Client: The target is a BrnT family toxin from Actinomycetes: MPYEWEEWALQALAGIQPYEVRQVLEAKQRWPRPGADATGLRVLTVWARTRNGRPLIVAVHHVDGFTWKIIGARDMSDTERADFTRWEQTR

The starting design is a nanobody: EVQLVESGGGVVQPGGSLRLSCAASGFTFSSYYMSWVRQAPGKGPEWVSRINPAGDKTYYADSVKGRFTISRDNSKNTLYLQMNSLRPEDTALYYCARWSVQEMGFVSSSQGTLVTVSS

Backbone model:
Amino acid sequence: MPYEWEEWALQALAGIQPYEVRQVLEAKQRWPRPGADATGLRVLTVWARTRNGRPLIVAVHHVDGFTWKIIGARDMSDTERADFTRWEQTR
Amino acid sequence: EVQLVESGGGVVQPGGSLRLSCAASGFTFSSYYMSWVRQAPGKGPEWVSRINPAGDKTYYADSVKGRFTISRDNSKNTLYLQMNSLRPEDTALYYCARWSVQEMGFVSSSQGTLVTVSS
């Protein structure tokens, strides 16, 4: 499924390169999870490692039809890394 | 301190209109993706609408398309929701929320504004 950047999200990306976000979205081991708030409908988070093993969370939102746009990315917290590692081990 | 303060709620008859406002402070409002969420009595929260930082891309839940319009005035740090053709099922507590990368979700710091649609 093609992912496009929201331009403001690309401009706001800090400490992470756009190619790292693409690597997460294309990873073989991706953990899709709904957003953390009550409005998580239409916001999906994708948890994965970059090719160098960096654990990131990428947020995307549904626009229409099959179009999804990237609205943010960050490193996993310690707790999130533990949850993700547990998920990886049970695959 | 991040603050979001809603206003403009009230009691209106079916078919009526209301305009909600959300005054923002404590953050750079023009850099944030914003949302309206509502919660009807005894129900869970329901996403209503979203708007990008520039204000030129908007998204709506199917239940409100064609009736509600989200907008923002970045010079006044204010988010708006124009609600037309109101129905009894639009009765809810309405909140504005901002996108938070840290939370990976939309978060609100306010109690919302009550909209009651009844005859």

How does it sit on the toxin?

Consultant: The structures and binding effects here are all computed predictions, not measurements. Numbering runs sequentially along each chain, without an antibody scheme.

Binder Trp99 lies against target Trp8, Val43, Ala59 and Ile71, hydrogen-bonding to the Ile71 backbone. Binder Met104 rests among target Thr45, Ile57, Ala59 and Arg74 and pairs backbones with target Ala36, while binder Val101 and Gln102 make backbone hydrogen bonds to that arginine.

Binder Tyr33, Pro53 and Tyr59 together cover target Trp8, His61, Val63 and Ile71. Binder Pro45, Trp47 and Arg50 meet the target stretch from Ala38 to Arg42. Each candidate is compared with the reference, the best design so far.

Client: Would you expect R50Q with M104V to help this binder engage the target?

Consultant: No, they should greatly hinder engagement. Binder Arg50 hydrogen-bonds to the target's Leu41 backbone, and Met104 reaches into a largely nonpolar patch. Shorter side chains may fall short, but no reliable pose emerges to show it.

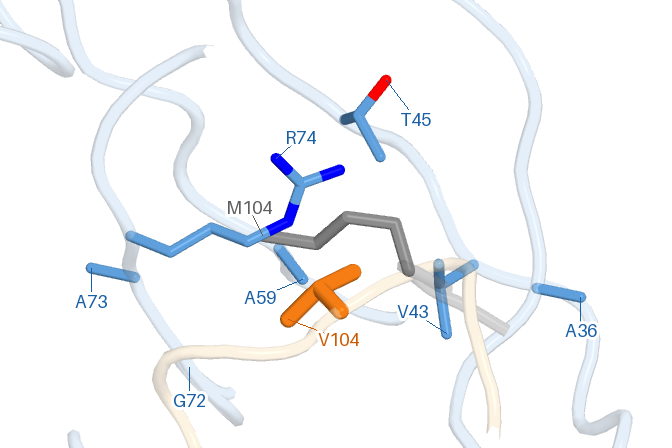
M104V near target Thr45, Ala59 and Arg74, with the old side chain gray, the new one orange and target residues blue. Each close-up shows one of several predicted models, with close polar atoms joined by dashes; the text counts only contacts that most of the models share.

Client: Does the candidate with G105D and V107D bind more tightly than the reference?

Consultant: No, it is predicted to bind far less tightly. Binder Gly105 only grazes target Asp37, and binder Val107 has no consistent contact. The new placement is uncertain, though repulsion from Asp37 or lost glycine flexibility could matter.

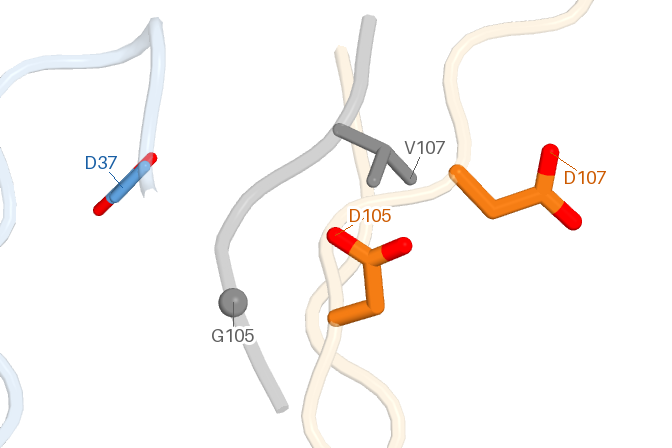
G105D and V107D shown with target Asp37.

Client: Which way does binding move with P53S and V101T?

Consultant: Downward, in the prediction. Binder Ser53 loses proline's contact with target Trp8. Binder Thr101 keeps valine's contacts and adds target Ala73, and binder Arg50 and Phe106 now lean on target Leu41. Those gains may not repay the lost packing or added polarity.

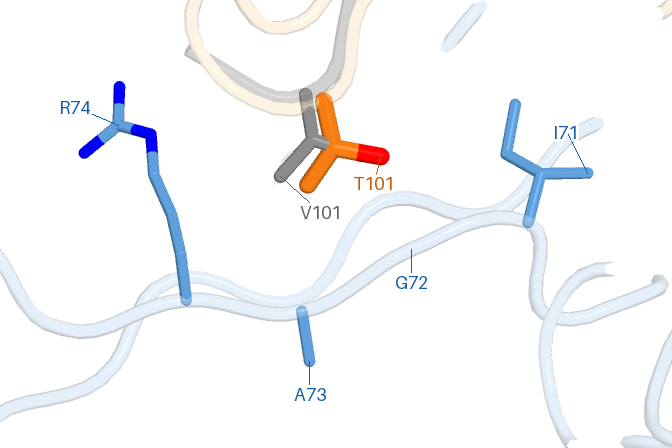
V101T beside target Gly72, Ala73 and Arg74.

Client: How would you characterise Y59W with V101G?

Consultant: Very unfavourable: modelled binding suffers badly. Binder Tyr59 normally touches target His61 and Val63, and binder Val101 touches target Gly72 and Arg74. Tryptophan might crowd its site and glycine loosen the loop, but the pose is too uncertain to tell.

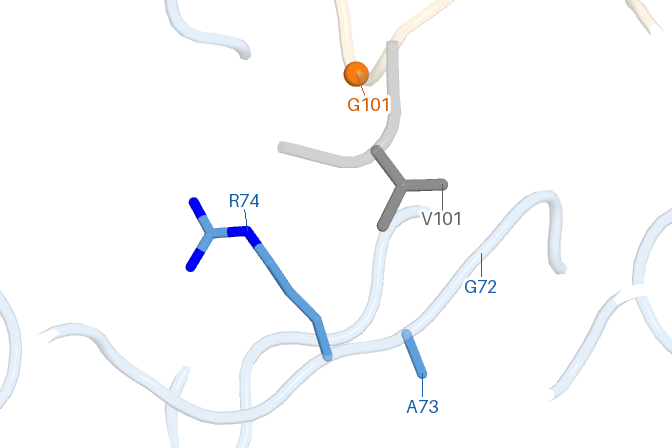
V101G overlaid on the reference pose, near target Gly72, Ala73 and Arg74.

Client: What verdict would you give M104I with F106T?

Consultant: Unfavourable; predicted binding drops sharply, with no dependable pose. Branched isoleucine may fit poorly where flexible methionine lies against target Thr45, Ile57 and Ala59. Binder Phe106 only brushes target Asp37 and Val43, yet losing its ring could also contribute.

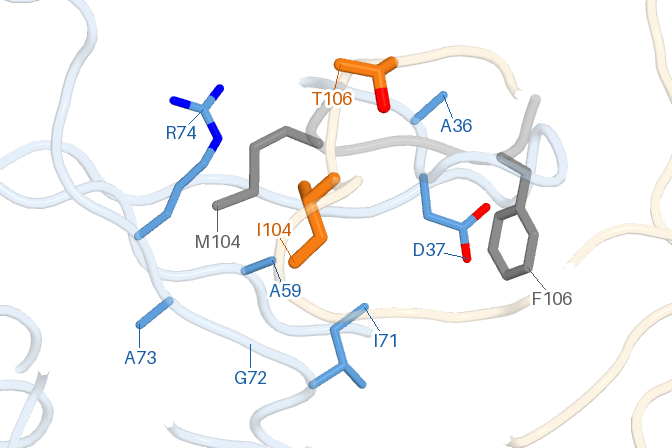
M104I and F106T near target Ala36, Asp37, Ala59 and Arg74.

Client: Do Y33F and F106T make the association less stable?

Consultant: Yes, it is expected to be much less stable. Binder position 33 loses the hydroxyl that can bond to target His61, and position 106 becomes small and polar. The complex is poorly defined, and neither substitution can take the blame alone.

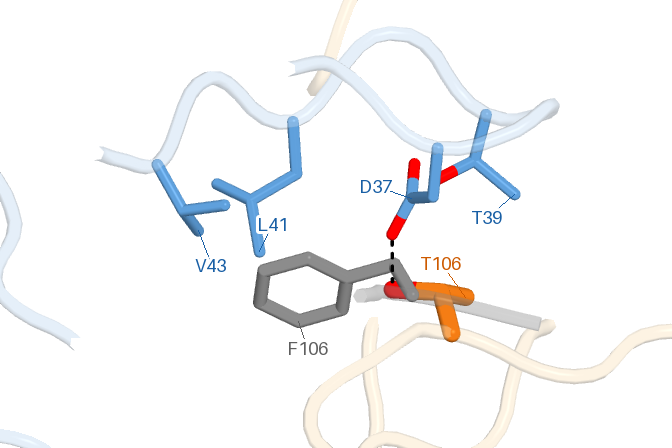
F106T near target Asp37, Thr39, Leu41 and Val43.

Client: Should W99F with F106Q help engagement?

Consultant: No, they should hinder it severely. Phenylalanine lacks the indole NH that binder Trp99 can offer the target's Ile71 backbone, and glutamine removes another ring. Both losses are plausible causes, though the new contacts are unresolved.

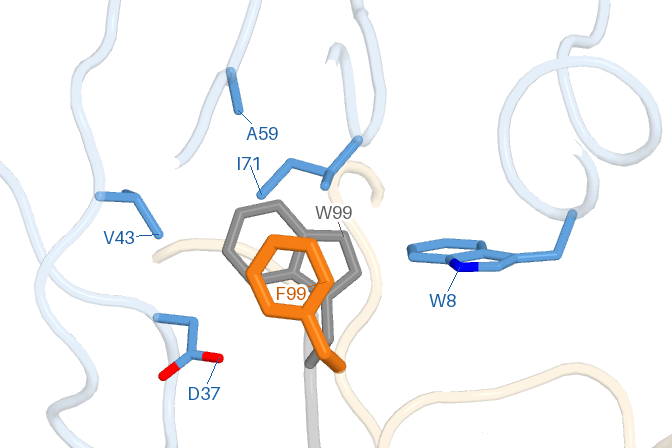
W99F among target Trp8, Val43, Ala59 and Ile71.

Client: Does Y33K with Y59F give tighter binding than the reference?

Consultant: No, computed binding is far weaker, and no clear arrangement emerges. Lysine puts a charge where binder Tyr33 meets target Trp8, His61 and Ile71, which probably suits them poorly. Removing the binder's Tyr59 hydroxyl may matter too.

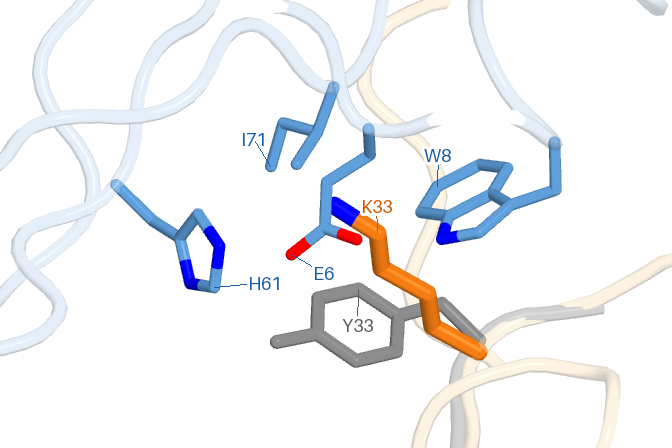
Y33K overlaid on the reference pose, near target Glu6, Trp8, His61 and Ile71.

Client: For W99I alone, what is the direction of any change?

Consultant: Steeply downward: predicted binding deteriorates. This isolates binder Trp99. Although its placement is unreliable, isoleucine presumably cannot span target Trp8, Val43, Ala59 and Ile71, and its side chain cannot donate a hydrogen bond.

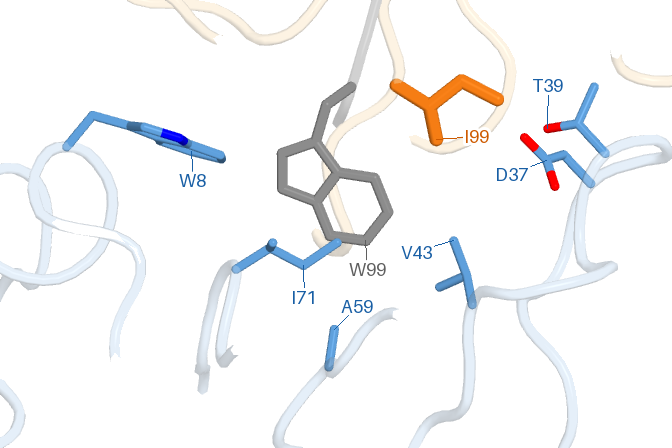
W99I overlaid on the reference pose, among target Trp8, Val43, Ala59 and Ile71.

Client: What is the effect of V101W?

Consultant: Strongly unfavourable for modelled binding. Binder Val101 sits against target Gly72 and Arg74, with a backbone hydrogen bond to the latter. A bulky indole may prevent that close approach, and the candidate finds no convincing fit.

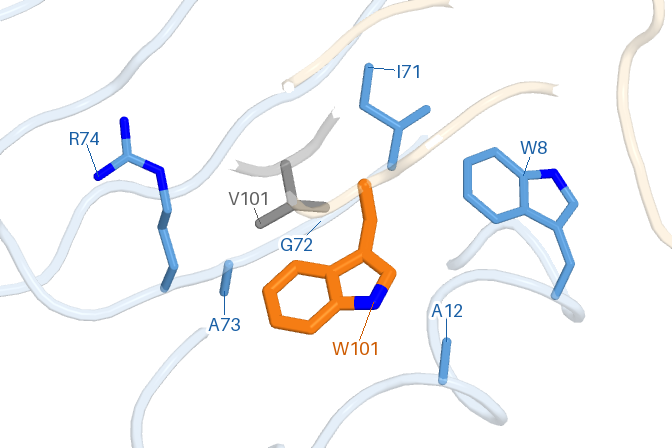
V101W near target Trp8, Ala12, Gly72 and Arg74.

Client: What is your verdict on Y33K with R50M?

Consultant: Unfavourable; expected binding goes down. The binder gives up the ring against target Trp8 and Ile71 and the arginine bonded to the target's Leu41 backbone. What replaces those contacts cannot be predicted with confidence.

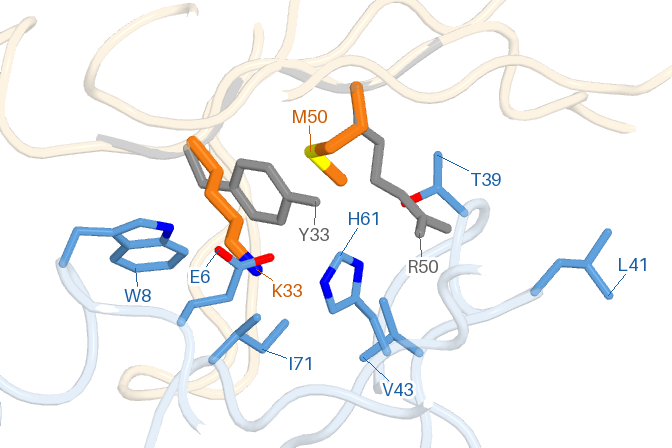
Y33K and R50M overlaid on the reference pose, near target Trp8, Leu41, His61 and Ile71.

Client: Does Y59R destabilise the association?

Consultant: Yes, the complex is predicted to be less stable. Binder Tyr59 lies against target His61 and Val63, and a flexible, charged arginine may cover them less well. Its actual position remains doubtful.

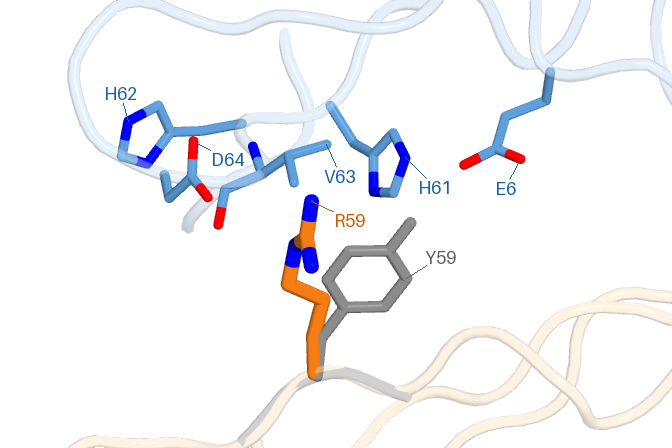
Y59R overlaid on the reference pose, near target Glu6, His61, Val63 and Asp64.

Client: Would you expect E103A to help?

Consultant: No, predicted engagement seems unaffected. Glutamate and alanine both merely skim target Ala36, suggesting that this binder side chain contributes little. The substitution is not kept, and the starting design remains the reference.

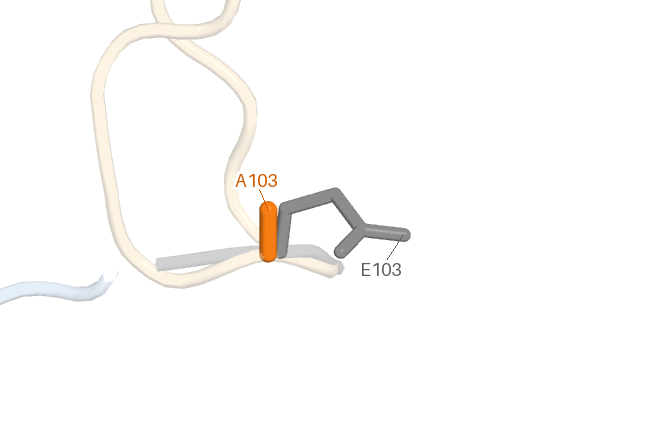
E103A, with no target residue close enough to be drawn.

Client: Does the candidate with Y33F and K57S bind more tightly?

Consultant: Yes, far more tightly in the prediction, and it becomes the reference. Binder Phe33 still touches target Trp8, His61 and Ile71 without tyrosine's hydrogen bond. Binder position 57 has no lasting target contact before or after. Elsewhere, binder Val37 picks up target Leu41, while binder Pro45 leaves target Ala38.

The patch may prefer a less polar partner, but these contacts don't explain so large a gain. Neither substitution is isolated, and Y33F fares badly when paired with F106T.

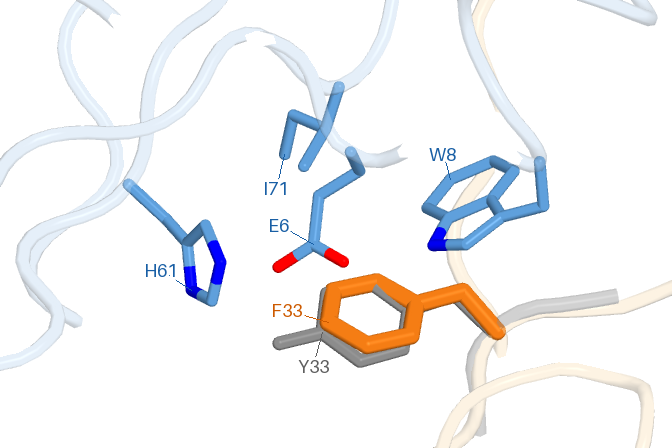
Y33F beside target Glu6, Trp8, His61 and Ile71.

Client: From that reference, which way do N52I and P53N move binding?

Consultant: Downward: computed binding deteriorates. Binder Ile52 meets target Trp8 more fully than asparagine does, and binder Asn53 retains proline's contact with it. The contacts leave the decline unexplained; proline's rigidity may help shape this loop.

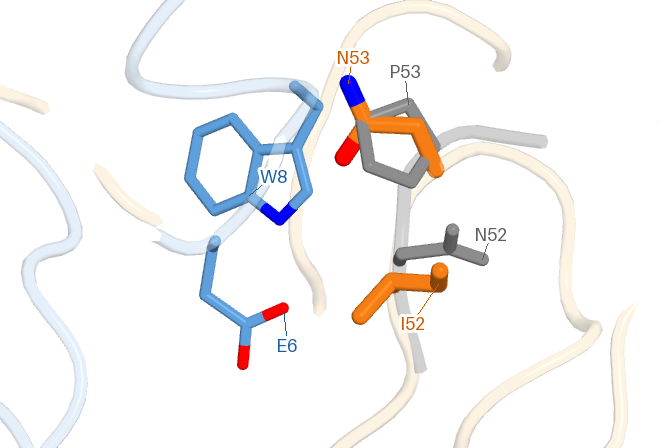
N52I and P53N near target Glu6 and Trp8.

Client: How would you characterise R50D with W99V?

Consultant: Highly unfavourable: predicted binding suffers, and no trustworthy pose remains. In this reference, binder Arg50 hydrogen-bonds to target His61 and the Leu41 backbone. Aspartate shortens it and reverses its charge, while valine probably leaves much of binder Trp99's site empty.

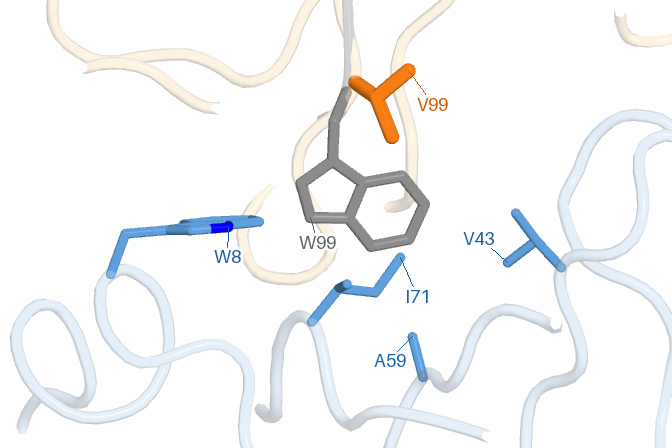
W99V overlaid on the reference pose, among target Trp8, Val43, Ala59 and Ile71.

Client: What verdict does F33M get?

Consultant: Favourable; modelled binding goes up, and this becomes the reference, still carrying K57S. Binder Met33 keeps target Trp8 and Ile71 but releases His61. Binder Trp47 now touches that histidine and pairs backbones with target Gly40, while binder Arg50 forms a salt bridge with target Glu6. Binder Tyr59 loses its contacts with target Glu6 and His61. Methionine's flexibility may let its neighbours settle into a better arrangement.

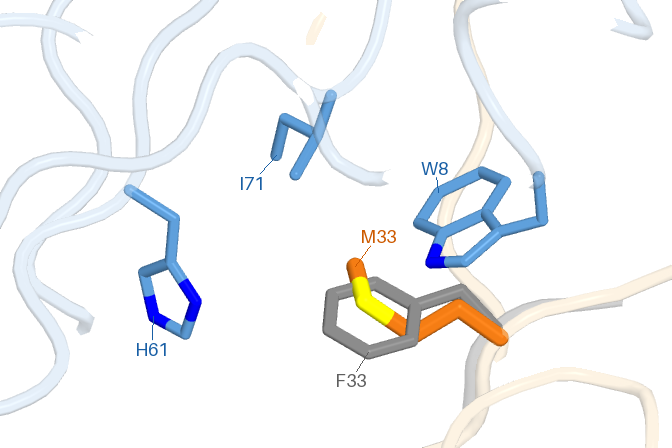
F33M beside target Trp8, His61 and Ile71.

Client: Do Y59L and Q102L make the association less stable?

Consultant: Yes, that is the prediction. Binder Leu59 still touches target Val63, and binder Leu102 keeps the backbone bond to target Arg74. The cost may be indirect: binder Val37 loses target Leu41, and binder Trp47 loses its Gly40 bond and His61 contact on the target.

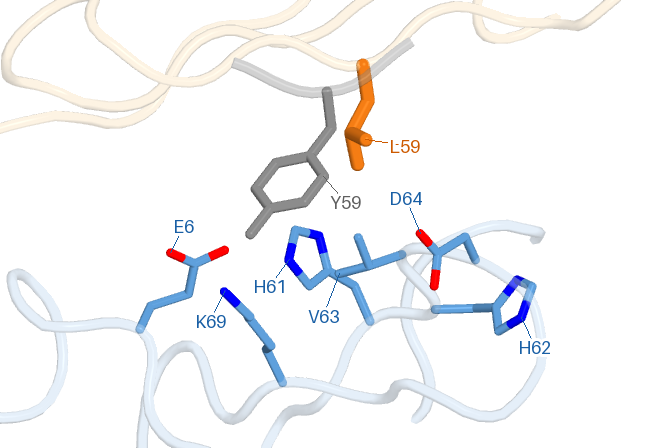
Y59L near target Glu6, His61 and Val63.

Client: Would R50K with F106I help engagement?

Consultant: No, they should hinder it greatly. Binder Lys50 keeps a hydrogen bond to target His61 but loses the Glu6 salt bridge. Binder Ile106 touches target Leu41 without phenylalanine's reach to Val43 and His61. Binder Met33, Val37 and Trp47 also lose contacts, although Tyr59 regains target Glu6 and His61. Preserving charge and hydrophobicity seems insufficient when the shapes change.

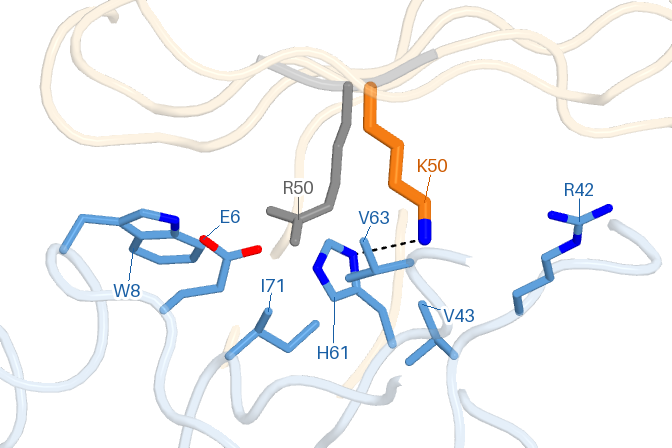
R50K near target Glu6, Trp8 and His61.

Client: Which design comes out best overall?

Consultant: The one carrying Y33M and K57S, with a confidently modelled interface and far better predicted binding than the start: EVQLVESGGGVVQPGGSLRLSCAASGFTFSSYMMSWVRQAPGKGPEWVSRINPAGDSTYYADSVKGRFTISRDNSKNTLYLQMNSLRPEDTALYYCARWSVQEMGFVSSSQGTLVTVSS

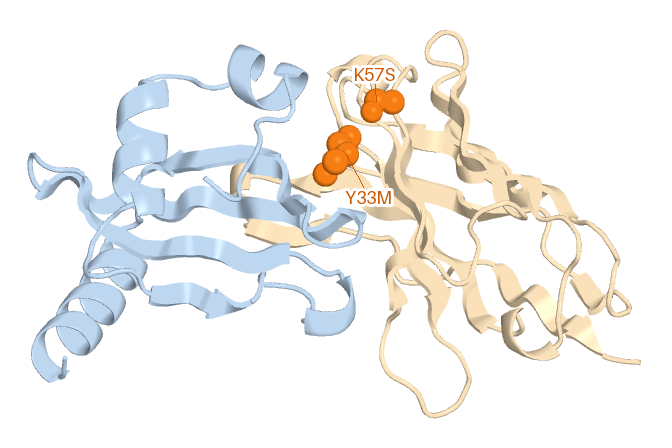
The whole final complex, with the target pale blue, the binder pale orange and the Y33M and K57S side chains as orange spheres.

Client: What does this target want from a binder?

Consultant: The predictions favour nonpolar coverage secured by backbone hydrogen bonds. Single substitutions support binder Trp99 across target Trp8, Val43, Ala59 and Ile71, and compact binder Val101 beside target Arg74. They also favour methionine over phenylalanine at binder position 33, against target Trp8 and Ile71, and tyrosine over arginine at binder position 59, against target Val63.

Paired substitutions suggest, less firmly, keeping binder Arg50 for target Glu6 and His61, binder Pro53 for target Trp8, binder Met104 for the patch around target Ile57, and binder Phe106 for target Leu41, Val43 and His61. Binder Val37 and Trp47 add modelled packing on target Leu41, and binder Gln102 contributes through its backbone. The role of binder Ser57 is unclear, while position 103 tolerates alanine.

On the binder, the predictions argue against shrinking Trp99 or putting a bulky ring at 101 and, more tentatively, against lysine at 33, polar residues at 106 and added acids near target Asp37.